# Variants of a nanobody against Stage V sporulation protein S

The target is bacterial Stage V sporulation protein S.

Target sequence: METLKVSSKSNPNKVAGAIVGSLNKNEKLEIQAIGAGAVNQASKALAVARRFLAEEGKDLYAVPGFIEVEIDGETRTGITFRVYLTKKKAE

Starting nanobody sequence: QLQLVESGGGLVQAGGSMRLSCAASGFGTIAEMGWHRQAPGKQRELVAKILVRRPDYDDSVKGRFTISRDNTKNTVYLQMNSLKVEDTAVYYCAADAINGFGEYKYWGQGTQVTVSS

Computed backbone of the complex, before any changes:
Amino acid sequence: METLKVSSKSNPNKVAGAIVGSLNKNEKLEIQAIGAGAVNQASKALAVARRFLAEEGKDLYAVPGFIEVEIDGETRTGITFRVYLTKKKAE
Amino acid sequence: QLQLVESGGGLVQAGGSMRLSCAASGFGTIAEMGWHRQAPGKQRELVAKILVRRPDYDDSVKGRFTISRDNTKNTVYLQMNSLKVEDTAVYYCAADAINGFGEYKYWGQGTQVTVSS
């Protein structure tokens, strides 16, 4: 499963391009976001990616989860999104 | 090994057409691809970029150049029509990729396009 790390400085449009590319290749992807700003950018990127996928008759869904990472000796809790490619409903 | 390999450059008469190709290899996730050019004595400038299927063009090439991307092959193309002498430059393929928490721009070695009057 491909992993895509997102920060508070990430460009949602560029992250969305990466999401679309990864889903079309592997049909699933994990996004990792540490901190509220990163979660915001990841959520925006997912929304933008849906617009691109719709043009292909496709969609996605994302299942949020937690991840624990160690930064500078301290445990930090981040958010994951497990993202799955799906077909857009007809009509 | 991360590589961007341009092809298709050469000599062409003004008013003519040319198509450039760029293949990306060794990349994981590529967010955006594009073309830049550098004329002698000038700074490198954006020509066109494409995010998935959404192109964006410099004003100097709108209506004359068309960028397209084959996302299954990580290949980007630049169709150049109605070429002018001022289009003469080295054309560089560019890719924006996400690596770790960073966004990085990668460059090819360039291909010369020369437009003669």

All structures and binding outcomes described here are computed predictions, not measurements.

1. The first trial applies p.Arg54Ala/p.Ile98Leu to the starting nanobody. In CDR2, Arg54 grazes target Phe52 and Glu55, while Ile98 in CDR3 rests against target Leu4 and Val15. Calculations indicate that the pair disfavors complex formation. No reliable bound structure emerges, and the cost may come from the lost charge, the altered branching at position 98, or both.

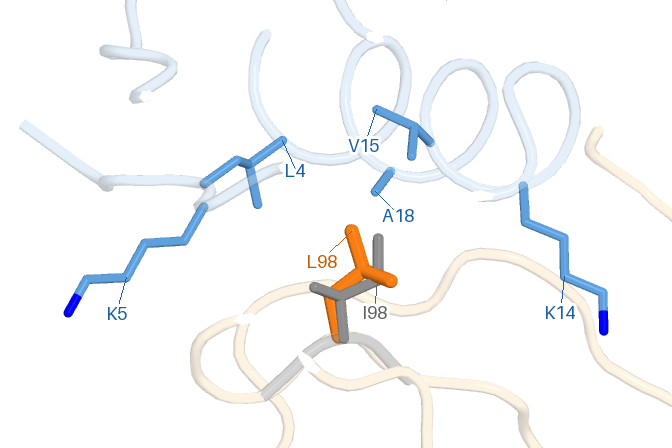
The p.Ile98Leu change near target Leu4 and Val15, with the old side chain gray, the new one orange and target residues blue. The close-ups each come from a single predicted structure, whose polar contacts are dashed; the text goes by what most predictions agree on, which may be fewer bonds.

2. The change p.Arg54Thr alters only the arginine that brushes target Phe52 and Glu55. There is reason to expect weaker binding than with the starting design, which remains the current lead. Threonine cannot be placed with confidence, but the result suggests that a long, positive side chain near target Glu55 matters even when contact is light.

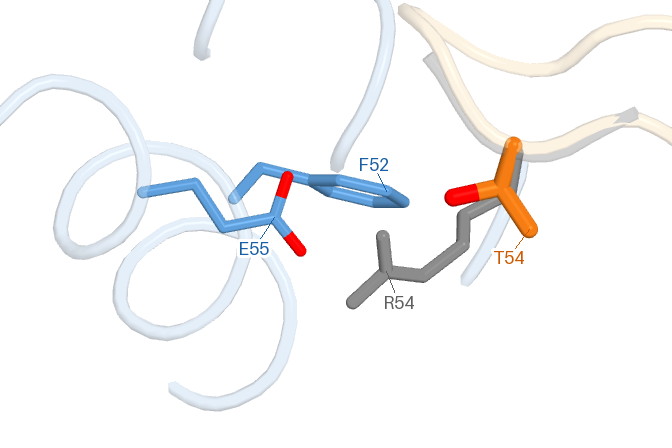
The p.Arg54Thr change beside target Phe52 and Glu55.

3. In p.Arg53Thr, the replaced arginine hydrogen-bonds to the backbone of target Phe52 and forms salt bridges with target Glu55 and Glu56. Set against the variant, the current lead has the predicted advantage in binding. The new contacts are uncertain, though a short, neutral threonine is presumably a poor partner for this acidic stretch of helix.

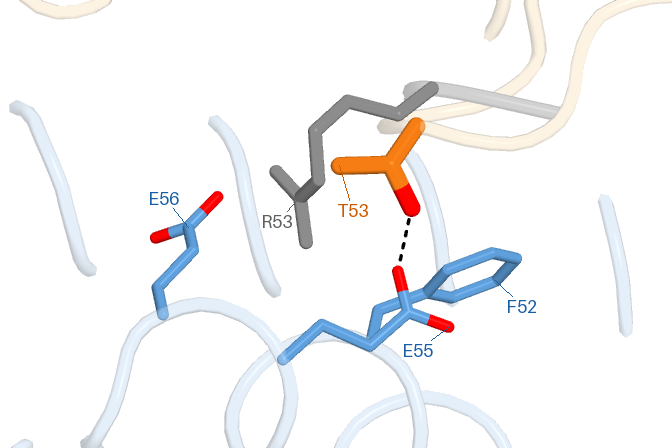
The p.Arg53Thr change with target Phe52, Glu55 and Glu56.

4. The pair p.Arg54Ile/p.Asp96Glu replaces the arginine beside target Phe52 and Glu55 and lengthens the aspartate that pairs with target Lys14. The variant is predicted to bind worse, and its bound arrangement is unresolved. Losing Arg54 could be explanation enough, so whether position 96 tolerates a longer acid stays open.

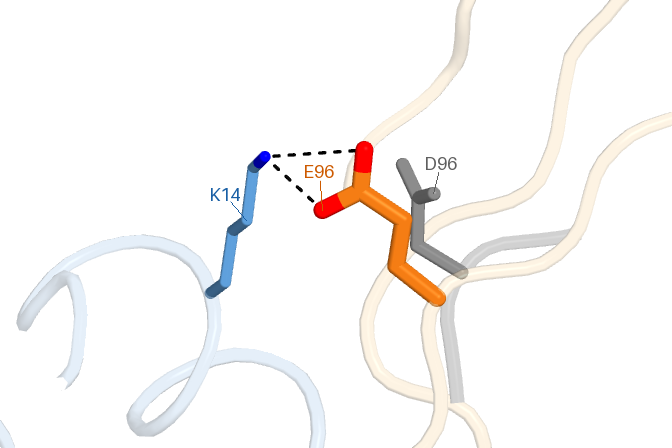
The p.Asp96Glu change beside target Lys14.

5. With p.Leu51Thr/p.Val52Phe, two CDR2 neighbors change together. Leu51 lies against target Asn13 and Phe52, and Val52 against target Val20 and Phe52. Following these changes, modelled binding is reduced. No dependable contacts are available; threonine may offer too little nonpolar surface, or the added ring may crowd the target's helices.

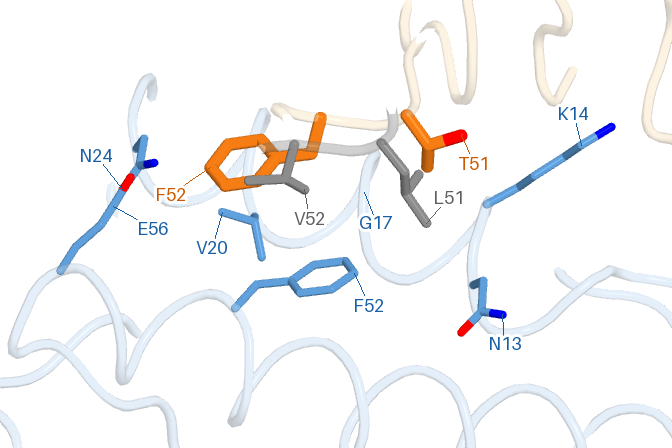
The p.Leu51Thr/p.Val52Phe changes near target Asn13, Val20 and Phe52.

6. The changes p.Thr29Arg/p.Glu103Tyr affect two loops. Thr29 in CDR1 hydrogen-bonds to target Glu2 and touches target Ala18, while Glu103 in CDR3 hydrogen-bonds to the backbone of target Asn11. The calculations indicate that complex formation is disfavored. Arginine could in principle pair with target Glu2, but no trustworthy structure supports this, and neither change can be blamed alone.

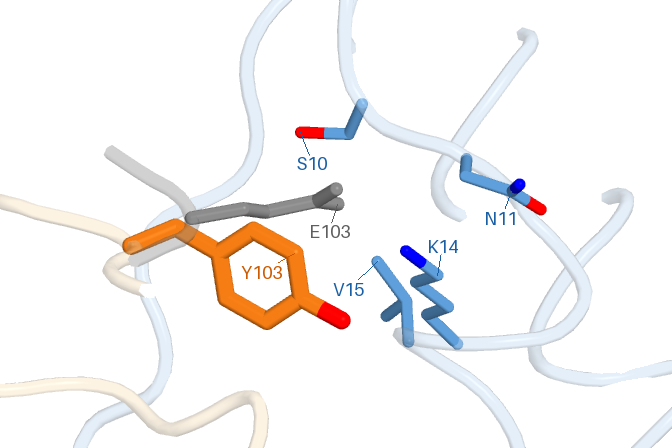
The p.Glu103Tyr change, overlaid on the earlier design's pose, near target Asn11 and Lys14.

7. The change p.Phe101Asn puts a small amide in place of a CDR3 ring that lies on target Lys5, Val6 and Ile34. There is reason to expect stronger binding, and the variant becomes the current lead. Asn101 only skims target Lys5, but binder Asn99 gains a backbone-to-backbone hydrogen bond with that residue, and binder Ile98 adds contacts with target Lys14 and Ala18. Binder Glu103 loses its bond to target Asn11. The benefit seems to come from the loop settling differently, more than from asparagine's own contacts.

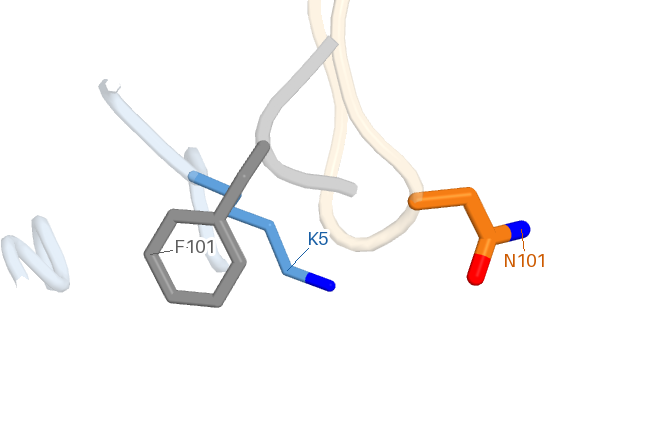
The p.Phe101Asn change beside target Lys5, with the old binder overlaid on the new pose.

8. With Asn101 carried forward, p.Thr29Phe replaces the threonine that bonds to target Glu2 and touches target Ala18. In predicted binding, the advantage goes to the current lead by a wide margin. The variant has no well-defined placement. Phenylalanine lacks threonine's hydroxyl, and in this background its ring apparently fails to compensate.

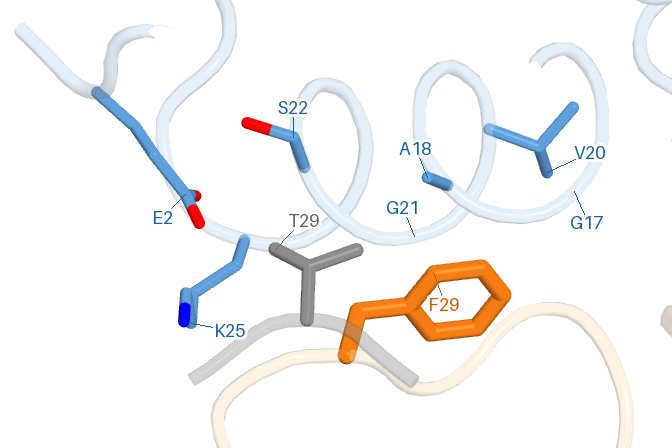
The p.Thr29Phe change, superimposed on the earlier pose, near target Glu2, Ala18 and Ser22.

9. The change p.Glu32Trp removes a CDR1 glutamate that forms a salt bridge with target Lys14 in the current lead. The variant is predicted to bind far worse. Its contacts cannot be assigned, but both the lost charge pair and the bulk of the indole are plausible causes.

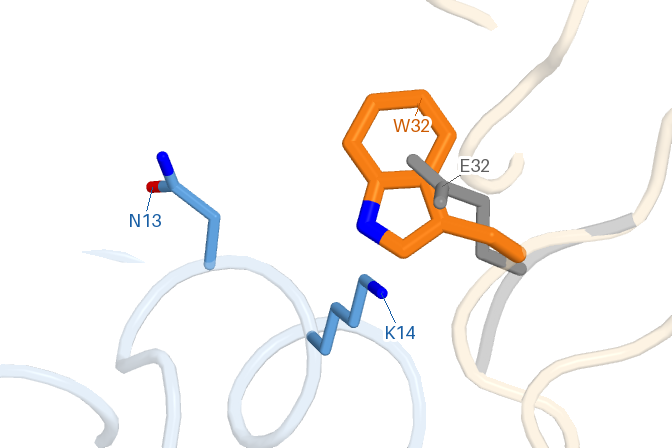
The p.Glu32Trp change, overlaid on the earlier pose, beside target Asn13 and Lys14.

10. In p.Thr29Ile/p.Glu32Val, branched hydrocarbons replace the hydrogen-bond partner of target Glu2 and a salt-bridge partner of target Lys14. Following the changes, computed binding is sharply reduced, with no credible bound geometry. Neither new side chain can make those polar interactions, a likely cost that cannot be divided between them.

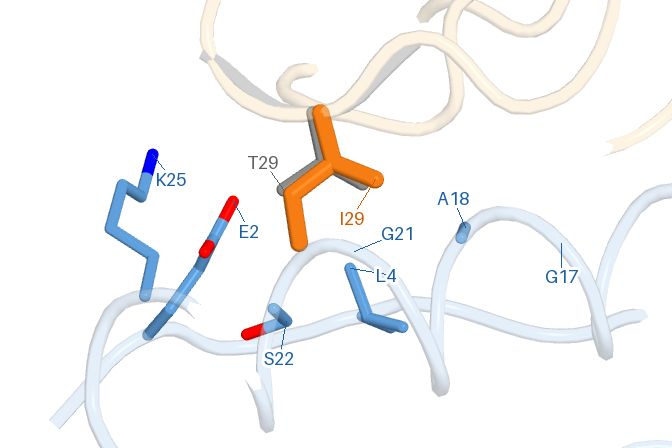
The p.Thr29Ile change, laid over the earlier pose, near target Glu2, Leu4 and Ala18.

11. The pair p.Thr29Trp/p.Val52Trp enlarges two small residues: Thr29, which meets target Glu2 and Ala18, and Val52, which meets target Phe52. Calculations indicate that this strongly disfavors complex formation. Neither indole is reliably located. Crowding at binder position 52 would agree with trial 5, although neither trial isolates that position.

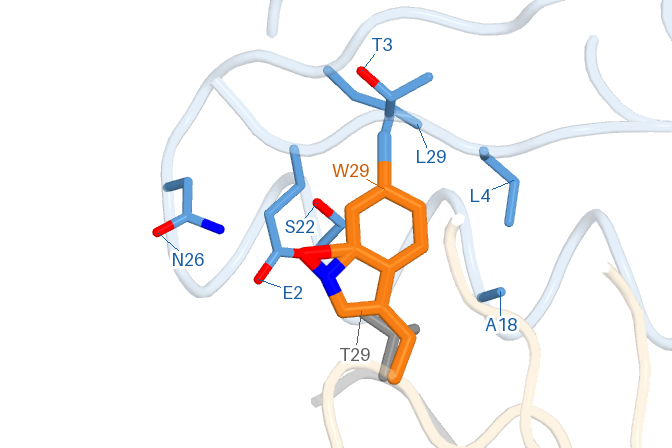
The p.Thr29Trp change among target Glu2, Leu4, Ala18 and Leu29.

12. The changes p.Leu51Arg/p.Arg54Tyr move a positive charge along CDR2. In the current lead, Leu51 contacts target Asn13 and Phe52, while Arg54 lies against target Phe52 and forms a salt bridge with target Glu55. There is reason to expect much weaker binding. No firm structure results, but tyrosine cannot keep the salt bridge, and a charge may be ill suited to leucine's partly nonpolar site.

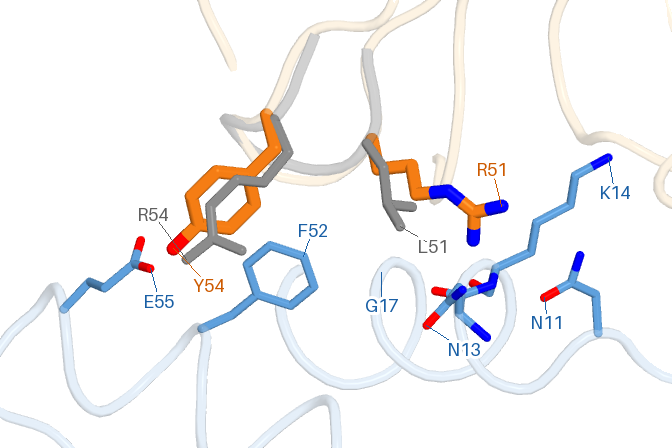
The p.Leu51Arg/p.Arg54Tyr changes, overlaid on the earlier pose, near target Asn13, Phe52 and Glu55.

13. In p.Thr29Phe/p.Arg53Ser, the threonine bonded to target Glu2 changes along with the arginine that bridges target Glu55 and Glu56. The computed binding comparison gives a large advantage to the current lead. The variant's contacts are unresolved. Serine probably forfeits both salt bridges, but p.Thr29Phe alone is already very costly in this background, so serine's share is unknown.

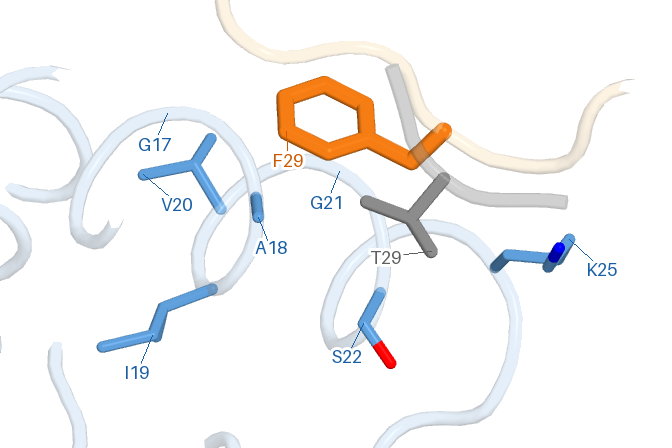
The p.Thr29Phe change, superimposed on the earlier pose, near target Ala18, Gly21 and Ser22.

14. The pair p.Asn99Gln/p.Gly100His alters a CDR3 segment that pairs backbone to backbone with a target strand, Asn99 with target Lys5 and Gly100 with target Thr3. The variant is expected to bind far worse and has no convincing bound position. Such bonds depend on loop shape, and replacing glycine may exclude a conformation they need.

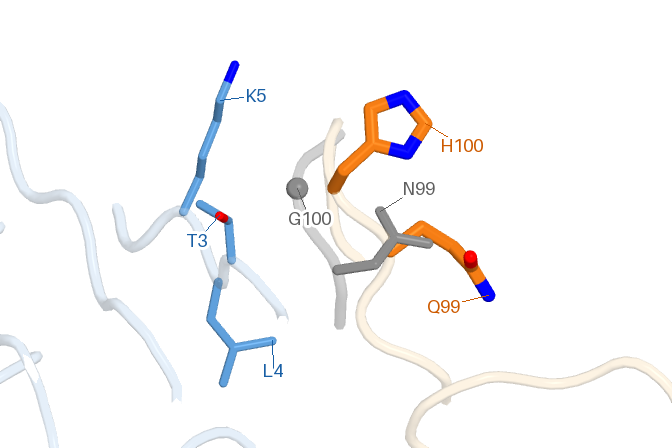
The p.Asn99Gln/p.Gly100His changes along target Thr3, Leu4 and Lys5.

15. The single change p.Asn99Trp puts an indole on the residue whose backbone bonds to target Lys5. Following it, predicted binding is reduced. The new contacts are uncertain. Tryptophan has the same backbone groups as asparagine, so its bulk may instead disturb how the loop approaches the strand.

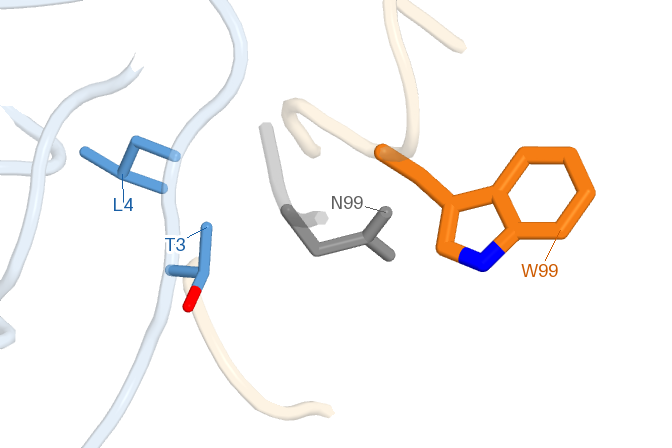
The p.Asn99Trp change near target Thr3 and Leu4.

16. With p.Asn99Arg/p.Gly100Asp, opposite charges replace the two residues bonded to the backbone of target Lys5 and Thr3. Calculations indicate that the pair disfavors complex formation, and they yield no secure geometry. Any attraction between the aspartate and target Lys5 appears insufficient, perhaps because the loop's shape is again disturbed.

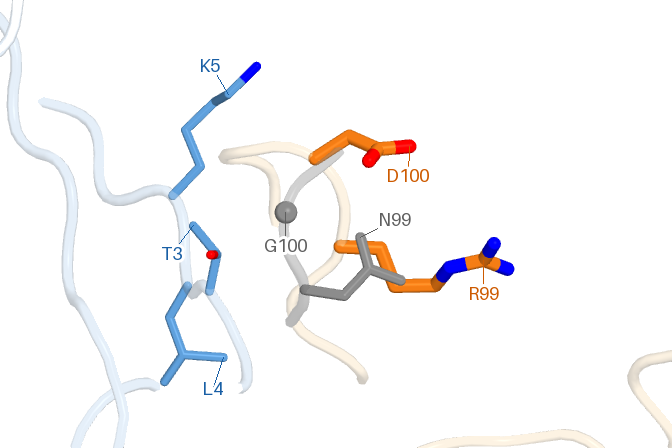
The p.Asn99Arg/p.Gly100Asp changes, laid over the earlier pose, along target Thr3, Leu4 and Lys5.

17. The changes p.Arg54Gly/p.Asn101Asp remove the side chain that engages target Phe52 and Glu55 and put a charge on the residue skimming target Lys5. There is reason to expect much weaker binding. The complex cannot be modelled with confidence. Losing Arg54 is a likely contributor, given trial 2, though the aspartate may also play a part.

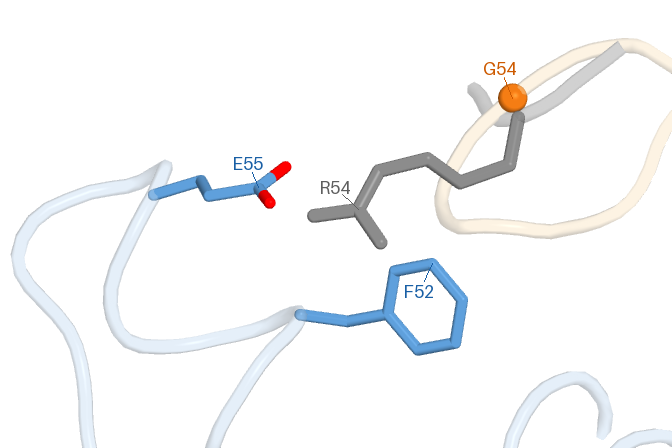
The p.Arg54Gly change, overlaid on the earlier pose, beside target Phe52 and Glu55.

18. The pair p.Thr29Phe/p.Asn101Trp replaces Thr29, which contacts target Glu2 and Ala18, and Asn101, which just reaches target Lys5. In predicted binding, a large advantage goes to the variant, and it becomes the current lead. Binder Phe29 nestles among target Glu2, Thr3, Leu4, Ala18, Ser22 and Leu29, where strands meet a helix. Binder Trp101 covers target Lys5, Val6, Gln32 and Ile34. This broad packing plausibly outweighs the lost hydrogen bonds from binder positions 29 and 99, and Ile98's lost contacts with target Lys14 and Ala18. Only Trp101 distinguishes this variant from that of trial 8, so it may stabilize an arrangement in which Phe29 fits. Whether Trp101 would do as well without Phe29 is untested.

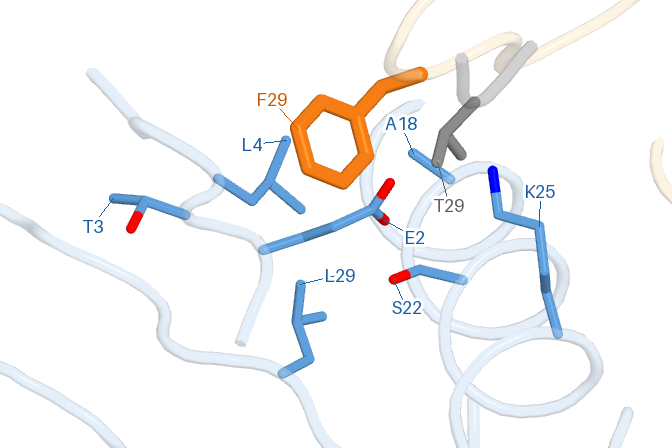
The p.Thr29Phe change among target Glu2, Thr3, Leu4, Ala18, Ser22 and Leu29.

19. With Phe29 and Trp101 retained, p.Arg54Phe/p.Gly100Gln replaces the arginine that engages target Phe52 and Glu55 and a glycine that now grazes target Lys5. The variant is predicted to bind far worse. Binder Phe54 still touches both helix residues but makes no salt bridge, while Gln100 gains a hydrogen bond to target Lys5. That bond seemingly cannot offset the loss of the charge pair, of glycine's flexibility, or of both.

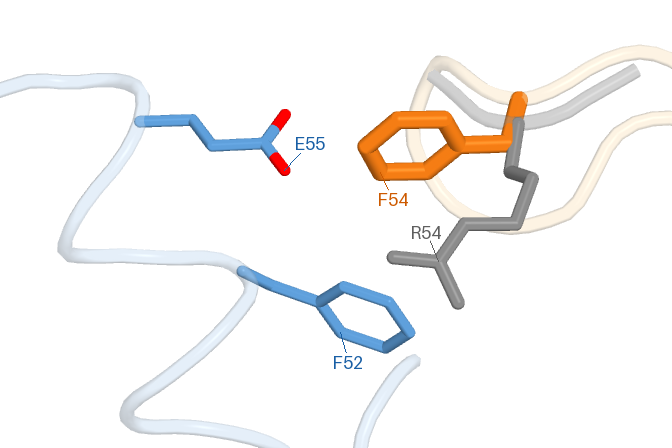
The p.Arg54Phe change beside target Phe52 and Glu55.

The best design overall is that of trial 18, which differs from the start by p.Thr29Phe/p.Phe101Trp. It is predicted to bind far better than the starting nanobody, and its interface is modelled with moderate confidence.

Final nanobody sequence: QLQLVESGGGLVQAGGSMRLSCAASGFGFIAEMGWHRQAPGKQRELVAKILVRRPDYDDSVKGRFTISRDNTKNTVYLQMNSLKVEDTAVYYCAADAINGWGEYKYWGQGTQVTVSS

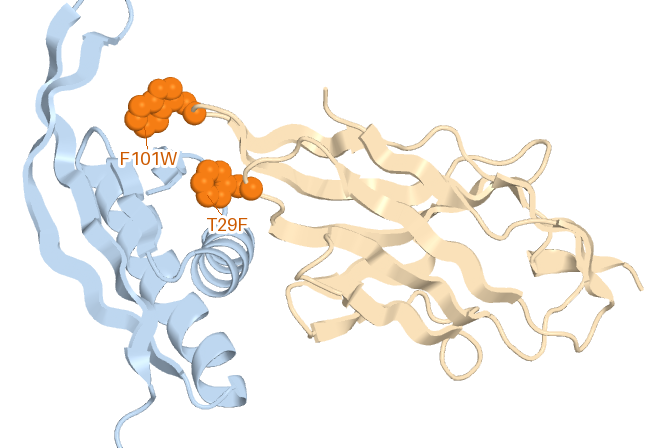
The whole final complex, with the target pale blue, the binder pale orange and the side chains that differ from the start as orange spheres.

Against this target, the predictions favor two aromatic side chains used together: binder Phe29 between the target's strands and helix, and binder Trp101 across target Lys5, Val6, Gln32 and Ile34. They also favor complementary charges, with binder Arg53 and Arg54 facing the helix that carries target Glu55 and Glu56, and binder Asp96 paired with target Lys14. Binder Glu32, which pairs with that lysine in an earlier lead, appears worth keeping. Aliphatic side chains complete the modelled interface: Ala31 on target Lys14, Leu51 and Val52 around target Phe52, and Ile98 on target Leu4 and Val15.

The predictions disfavor replacing either CDR2 arginine, enlarging binder position 29 without Trp101, and putting tryptophan at binder position 32 or 99. They also lean against polar residues at binder position 51, rings at 52 and replacements for Gly100, although that evidence comes only from paired changes.